Designing a minibinder against a putative TrmB family regulator

The site on this putative TrmB family transcriptional regulator from Methanocella mixes nonpolar and aromatic side chains with scattered charges. A binder must bury the oily surface without crowding it or leaving charged groups stranded away from water.

Target sequence: MNSISNGLVESLKMLGLTEYEAKVYSALVMFDRAEVKQVYEYLDAPKPSVYQSLRSLTDKGLVQVVNSKPAIYRATPPKIAIKHMMEAHRKAEDMALQELEEIEKSRVESDYPDVLWTLYGEENIEHKMEEMLGKAKHSLVMILPRDHVHYLDMLRGKDISAELIVFGSDVKAAVESYGLKNAKVHDAFSIDLSDLHMLLKYFEAFPLPPDRIDKFLLVAADNQEFMYIPPIPGPIPSGMTSRNQFVLALMNTVFHILWDRTS

Starting binder, 76 residues: MSEKIDLGNLSDEELEKIQEMFSGMFKEFKKKSKDDDDSDDSAIALVIVIFAVFVILHDLSADKQIKLLEFLLKNL

This is the structural model for those sequences.
């Protein structure tokens, strides 16, 4: 009869319990009442570890105790215990965020030169995009795939000058659906055929995959920060971000040249 | 004969080879611009060079990023 799975223990550990706390609580859920001996014999666990865990669980309100000889322990019902652990996490979240934001305000300025930061993974790239678009106040320039047009939801209601070069079919209609007040949209594929052939030719010269030219993404917000996602396939998606002013100038040069050659 | 460079572990000599490659491309770019009244071809070539710069910068250390960017500033 094995009633305490590794999956249960790992789930309780993710909710904030130590391994022995998770095991001890789970054992007590199985028993109606138990003294310490029953718990450590069932778990085949060191007596001191079980005592420490019972004390900790009692302090957390996850275990109840009757002062008798010997002391008798009972688990707080699972629905209530999980609710208590979730409430503790929410309180910790609020406290940690408040204090970390205060530390961030007192951050010491760095003497390091502005560099390019690599972002690995789709989640990190999406979080950075949401941060940049959410903070943008004045201007935005973007080159983006059709599949990423949904990021424009972040711009609804903003009074921002936006210039967009978009890959795909029906790009102007797709962007128009977002109702942006000061957005201008160019179709990336309106570019002249000779210009496109030259781009593809040089993409091959730089082992850049020409069949992925429409996966290229650039964004610059307020002429202060940029991000780009190269059109190169890899096992983990990656992008780059920077506040370096020369890199921003290069990005603006790329954007301006393509803007003038599209409509 | 194409030359493949491991961008994740560049030496100073390898960075100089990349700079020479870009210098050659800039010379070809400037030569084509003088022979041809159509400046559009020259601008598209510049876009391609900048794309290549972004790909290369992706894996460079900060020190080498600055060296490459300074080189580009002087040649653009």
């Amino acid at each position: 009869m094995n009633s305490i799975s590794n999956g249960l223990v790992e789930s309780l550990k993710m909710l904030g319990l130590t391994e022995y706390e998770a095991k001890v609580y789970s054992a007590l859920v199985m028993f109606d009442r138990a003294e310490v001996k029953q718990v450590y014999e069932y778990l085949d666990a060191p007596k001191p570890s079980v005592y420490q865990s019972l004390r900790s669980l009692t302090d957390k309100g996850l275990v109840q105790v009757v002062n008798s000889k010997p002391a008798i322990y009972r688990a707080t019902p699972p629905k209530i215990a999980i609710k208590h652990m979730m409430e503790a996490h929410r309180k910790a979240e609020d406290m940690a965020l408040q204090e970390l934001e205060e530390i961030e305000k007192s951050r010491v300025e760095s003497d390091y030169p502005d560099v390019l930061w690599t972002l690995y993974g789709e989640e990190n790239i999406e979080h950075k995009m949401e941060e940049m678009l959410g903070k943008a106040k004045h201007s935005l320039v973007m080159i983006l795939p059709r599949d990423h047009v949904h990021y424009l939801d972040m711009l609804r209601g903003k009074d921002i000058s936006a210039e967009l070069i978009v890959f795909g079919s029906d790009v102007k209609a797709a962007v128009e659906s977002y109702g942006l007040k000061n957005a201008k949209v160019h179709d990336a594929f309106s570019i002249d055929l000779s210009d496109l052939h030259m781009l593809l030719k040089y993409f091959e010269a730089f082992p850049l995959p020409p069949d992925r030219i429409d996966k290229f993404l650039l964004v610059a917000a307020d002429n202060q920060e940029f991000m780009y996602i190269p059109p190169i396939p890899g096992p983990i998606p990656s992008g780059m971000t920077s506040r370096n002013q020369f890199v921003l100038a290069l990005m603006n040069t790329v954007f301006h040249i393509l803007w003038d050659r599209t409509s | 004969m194409s030359e493949k460079i491991d961008l994740g572990n560049l030496s100073d000599e390898e960075l100089e080879k990349i700079q020479e490659m870009f210098s050659g491309m800039f010379k070809e770019f400037k030569k084509k611009s003088k022979d041809d009244d159509d400046s559009d071809d020259s601008a598209i070539a510049l876009v391609i060079v900048i794309f290549a710069v972004f790909v290369i910068l992706h894996d460079l250390s900060a020190d080498k990023q600055i060296k490459l960017l300074e080189f580009l500033l002087k040649n653009l």

All structures and outcomes here come from computer prediction, and none is measured in a laboratory. Each variant is compared with the template, the best design so far. Replacements are always in the binder, and the residues they contact are the target's.

The starting binder has no reliable pose, so its contacts are unknown. What does Q65N/L72A, shortening two side chains in helix 3, do?

Result: The variant is predicted to bind worse and is dropped. It also lacks a reliable pose, so contacts cannot explain the difference.

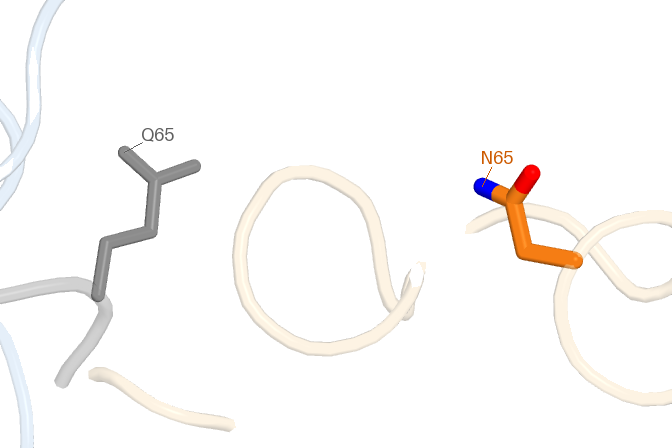
Q65N, with the old binder overlaid on the new pose, the old side chain gray and the new orange; target residues, blue in these close-ups, are too distant to appear. These views use one predicted model apiece and draw its polar contacts as dashes; the description keeps to bonds found in a majority of the models.

With the template still unplaced, how does L46R/I50V in helix 2 fare?

Result: Predicted affinity is higher, and this becomes the template. Val50 settles against the target's Leu250 and Val254, while Arg46 finds no consistent partner. Removing a competing oily patch at 46 may help orient the helix, but the two effects cannot be separated.

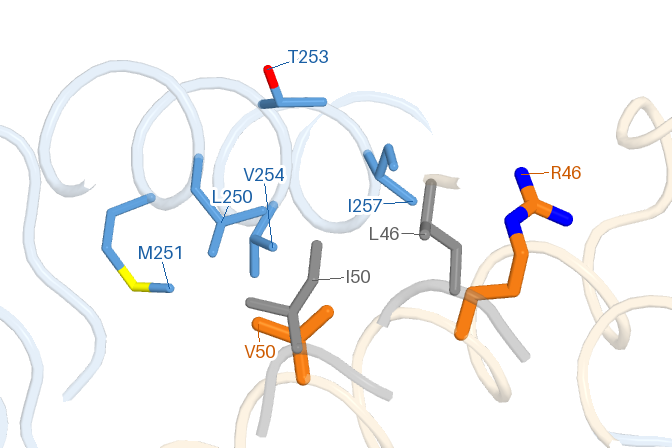
L46R/I50V with target Leu250, Thr253 and Val254.

In helix 2, Asp41 hydrogen-bonds to Ser194, and Phe54 contacts Phe226, Tyr228, Val247, Leu250 and Met251. Glu70 in helix 3 rests on Phe246. What follows from D41K/F54M/E70K?

Result: This variant is predicted to bind better and is carried forward. Lys41 forms a salt bridge with Asp195, Met54 keeps Phe226, Tyr228 and Met251, and Lys70 stays on Phe246. The binder's Gln65 also reaches Leu116. Complementary charge and a more flexible nonpolar chain are both plausible contributors.

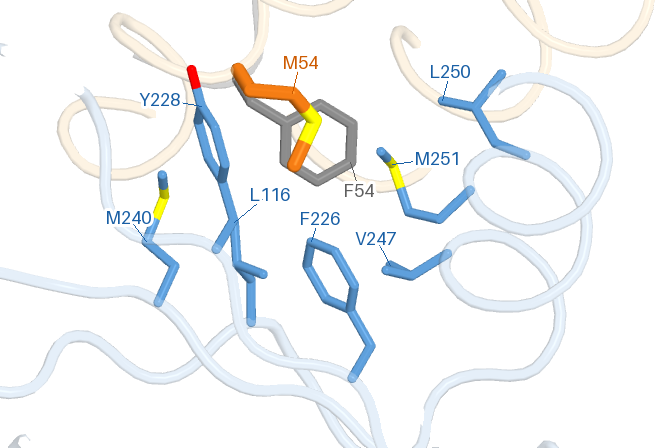
F54M with target Phe226, Tyr228 and Met251.

Ala45 in helix 2 touches Leu199, and Leu69 in helix 3 touches Val247. What about A45L/L69S?

Result: Predicted affinity rises, making this the template. Leu45 spans Leu196, Met198 and Leu199, Ser69 lies against Phe246, and the binder's Lys41 adds a salt bridge to Asp192. Fuller burial of the nonpolar patch may outweigh the contacts lost with target Phe203 and Phe206.

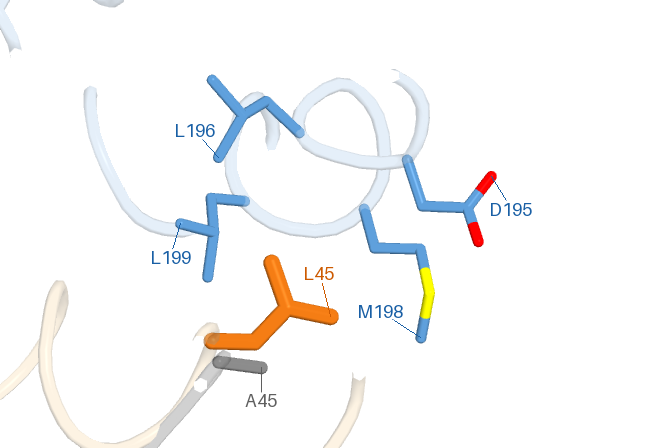
A45L with target Leu196, Met198 and Leu199.

Lys41 pairs with Asp192 and Asp195, His58 in helix 2 contacts Leu116 and Met240, and Lys70 meets Phe246. How does K41R/H58E/K70I compare?

Result: It is predicted to bind far worse and is discarded. Arg41 keeps only the Asp195 bridge, Glu58 leaves Leu116 and hydrogen-bonds to Thr118, and Ile70 remains on Phe246. The lost bridge, or an acid beside nonpolar Met240, could be responsible.

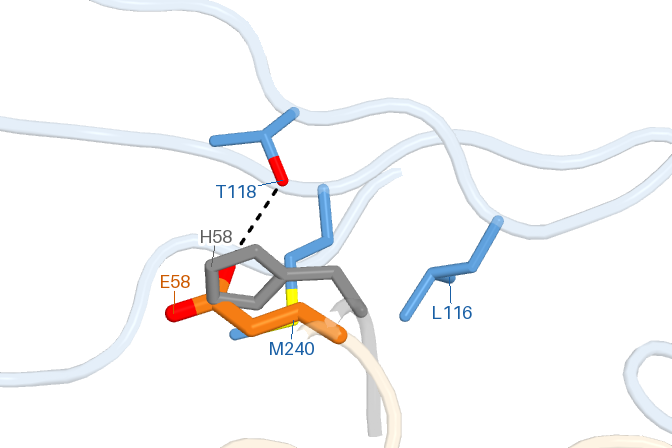
H58E with target Leu116, Thr118 and Met240.

In helix 2, Phe51 contacts Ile143, Phe216, Val254 and Leu258 and makes a backbone hydrogen bond with Tyr228. Leu57 only grazes Leu116. What does F51L/L57I do?

Result: Binding is predicted to be better, and both replacements enter the template. Leu51 lies against Phe216 and Tyr228, preserving the hydrogen bond. Ile57 and the binder's Met54 now press on Leu116, and its Leu76 reaches Thr253. Although some contacts disappear, a smaller residue at 51 may let the helix seat differently.

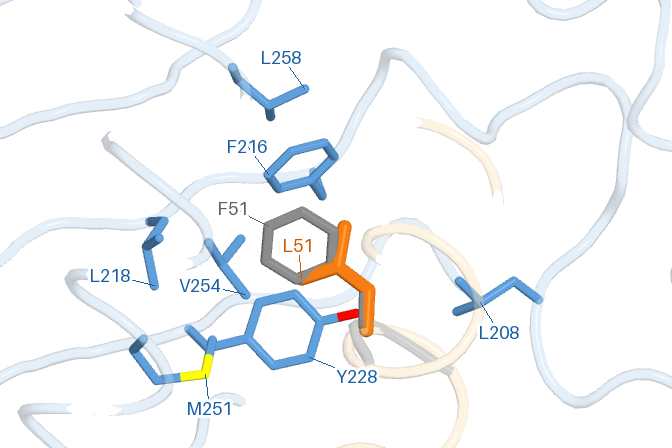
F51L with target Phe216, Tyr228, Val254 and Leu258.

Ala52 in helix 2 sits against Phe206, Pro207 and Leu208, while His58 now just brushes Thr118. What is the effect of A52M/H58V?

Result: Predicted affinity is far lower, and the template stays. The variant has no reliable pose. Methionine may be too large for the space beneath this target loop, though Val58 could also contribute.

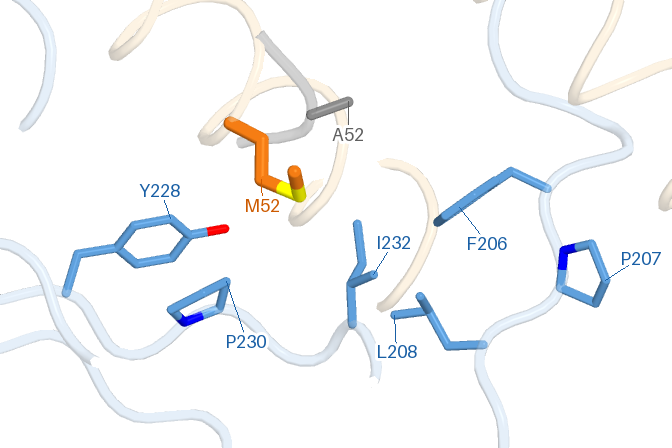
A52M with target Phe206, Pro207 and Leu208.

Ala43 in helix 2 touches Arg261, and Ala62 in helix 3 touches Val115. How does A43W/A62G fare?

Result: This pair is predicted to bind much worse and is set aside. The model cannot place it with confidence. Tryptophan may crowd the interface, and glycine both removes a methyl group and tends to destabilize helices.

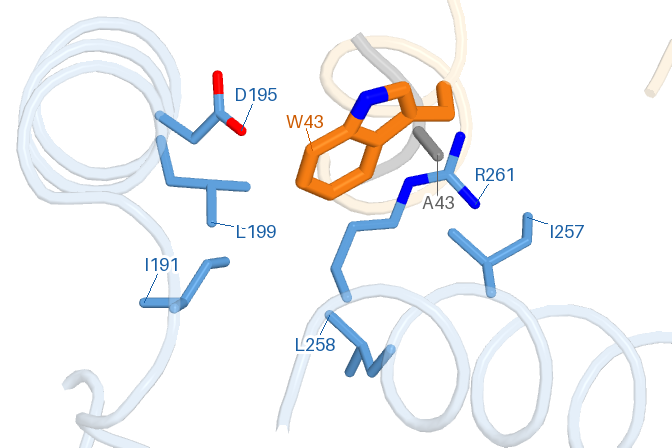
A43W with target Ile257, Leu258 and Arg261.

Lys41 now pairs with Asp192, Ala52 meets the Phe206 to Leu208 loop, and Leu72 in helix 3 contacts Leu250. What happens with K41R/A52L/L72K?

Result: Predicted affinity falls sharply, no dependable pose remains, and the variant is dropped. Crowding at 52 would fit both leucine and the earlier methionine, but a charge facing Leu250 is another suspect.

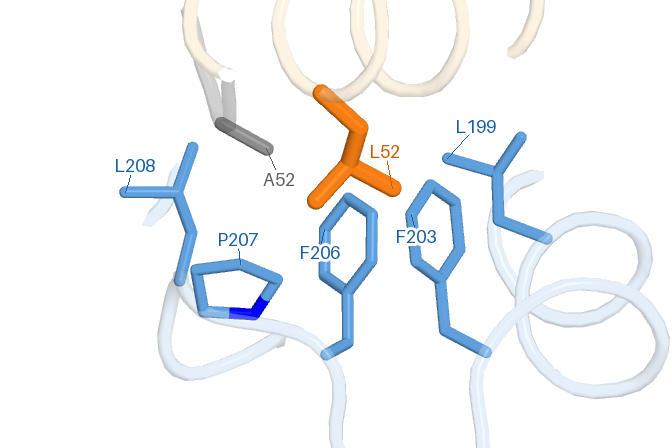
A52L overlaid on the template's pose, with target Phe206, Pro207 and Leu208.

Ala43 rests on Arg261, and His58 skims Thr118. What does A43E/H58V bring?

Result: The variant is predicted to bind far worse and is not kept. Glu43 does form a salt bridge with Arg261, and Val58 contacts Met240, but binder contacts with Met198, Leu208 and Phe226 vanish. The new ion pair may not compensate for disturbed packing.

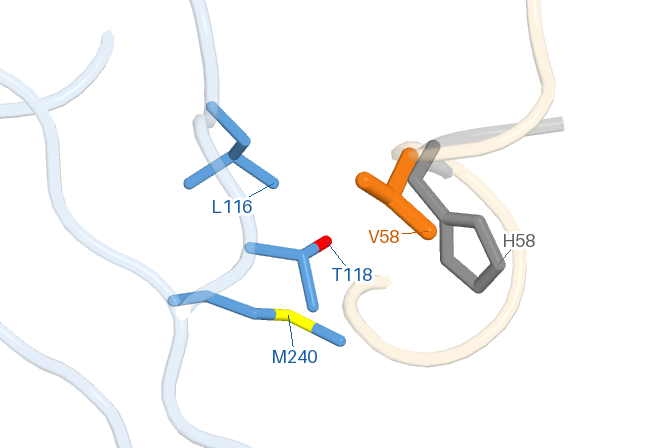
H58V with target Leu116, Thr118 and Met240.

Lys41 bridges to Asp192, Leu73 in helix 3 contacts Ala249 and Leu250, and terminal Leu76 contacts Thr253 and Ile257. What about K41A/L73S/L76M?

Result: Predicted affinity is much lower, so the template is unchanged. The pose becomes uncertain. Removing the charge at 41 and the nonpolar bulk at 73 probably weakens separate anchors.

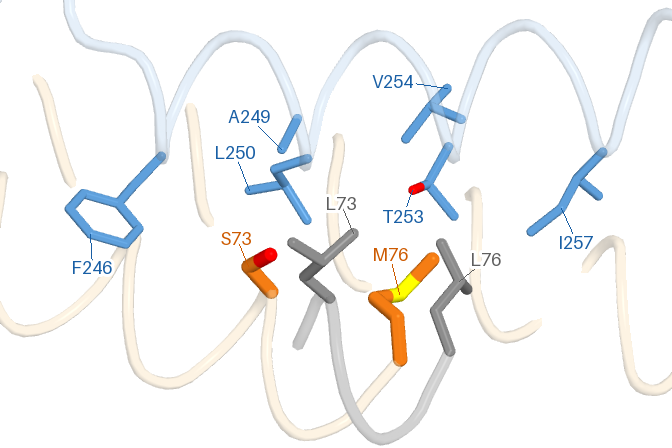
L73S/L76M with target Ala249, Leu250, Thr253 and Ile257.

His58 lies lightly against Thr118, and Ala62 contacts Val115. How does H58Q/A62I compare?

Result: It is predicted to bind worse and is left behind. Gln58 hydrogen-bonds to Thr118 and contacts Met240, yet Ile62 only grazes Pro113 and Val115, and the binder's Ser69 loses Val247. The branched side chain may nudge helix 3 away.

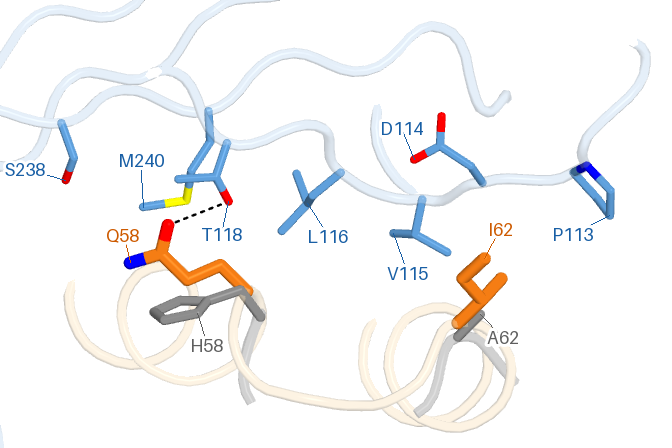
H58Q/A62I with target Pro113, Val115, Thr118 and Met240.

Met25 in helix 1 contacts Tyr202 and Phe203, Val50 meets Leu250 and Val254, and Ser69 now touches Val247. What follows from M25F/V50K/S69Y?

Result: Binding is predicted to be far worse, without a trustworthy pose, and the template stands. Burying lysine against nonpolar residues is a likely cost, and either new ring could add crowding.

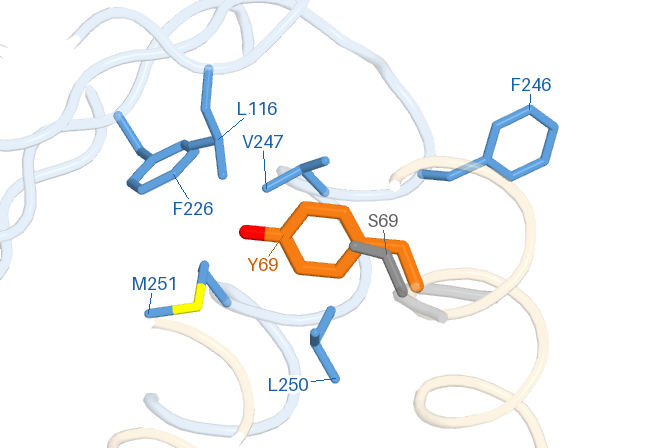
S69Y overlaid on the template's pose, with target Phe246, Val247 and Leu250.

In helix 2, Val47 contacts Val254, Ile257 and Leu258, while Ile48 contacts Leu196, Leu199, Phe206 and Ile213. What does V47A/I48P do?

Result: Predicted affinity drops steeply, and the variant is discarded. Ala47 hardly reaches its partners, Pro48 retains only Leu196, and the binder's Lys41 loses its salt bridge. Both replacements remove nonpolar packing, and proline probably distorts the helix.

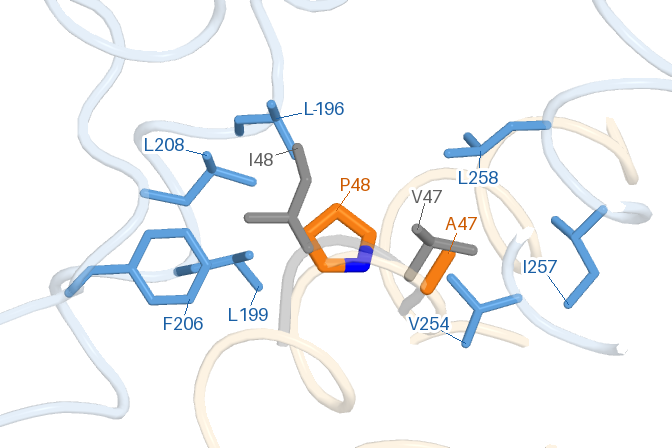
V47A/I48P with target Leu196, Leu199, Val254 and Ile257.

In helix 1, Met25 touches Tyr202 and Phe203, and Glu28 pairs with Lys201 and hydrogen-bonds to Tyr202. Leu73 rests on Ala249 and Leu250. How does M25H/E28K/L73F fare?

Result: The variant is predicted to bind much worse and is not adopted. The pose shifts, His25 keeps only Tyr202, and Lys28 has no steady partner, while Phe73 retains leucine's contacts. Repulsion from the target's Lys201 may loosen helix 1, which also loses Met198.

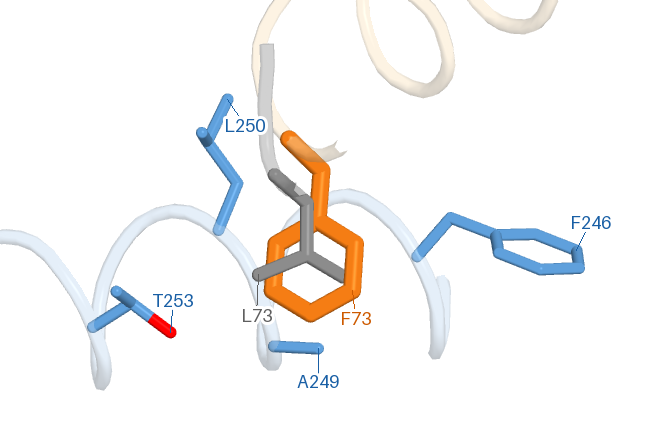
L73F with target Ala249 and Leu250.

The best design is the template established by F51L/L57I, which also carries D41K/A45L/L46R/I50V/F54M/L69S/E70K. It has a confidently modelled interface and is predicted to bind far better than the start.

Final sequence: MSEKIDLGNLSDEELEKIQEMFSGMFKEFKKKSKDDDDSDKSAILRVIVVLAVMVIIHDLSADKQIKLSKFLLKNL

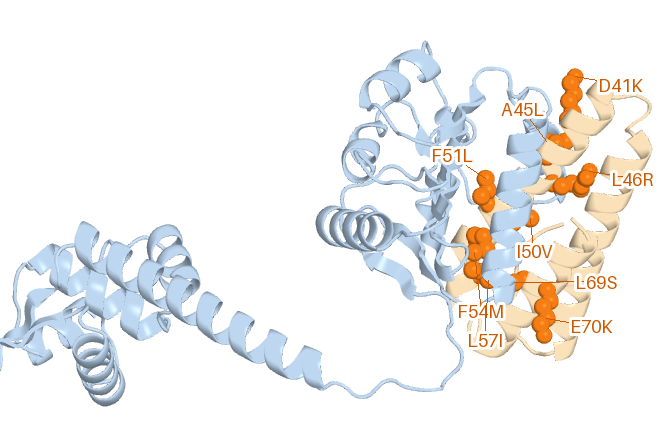
The final complex, with the target pale blue, the binder pale orange and side chains that differ from the start as orange spheres.

The predictions favor a nonpolar face on binder helix 2, with medium-sized side chains at 45, 47, 48, 50, 51, 54 and 57. These cover the target's Leu199, Val254, Tyr228 and Leu116 and their neighbors. Binder Met25 and Phe29 extend the contact to target Tyr202, while binder Leu72, Leu73 and Leu76 follow the target helix from Ala249 to Ile257. At the edges, the models favor binder Lys41 near target Asp192 and binder Glu28 near target Lys201.

They also favor keeping small residues at binder positions 43, 52, 62 and 69, and histidine at 58. They disfavor charges at 50 or 72, proline in helix 2, and new polar contacts gained at the expense of packing. Because every variant combines replacements, these preferences for individual positions remain inferences.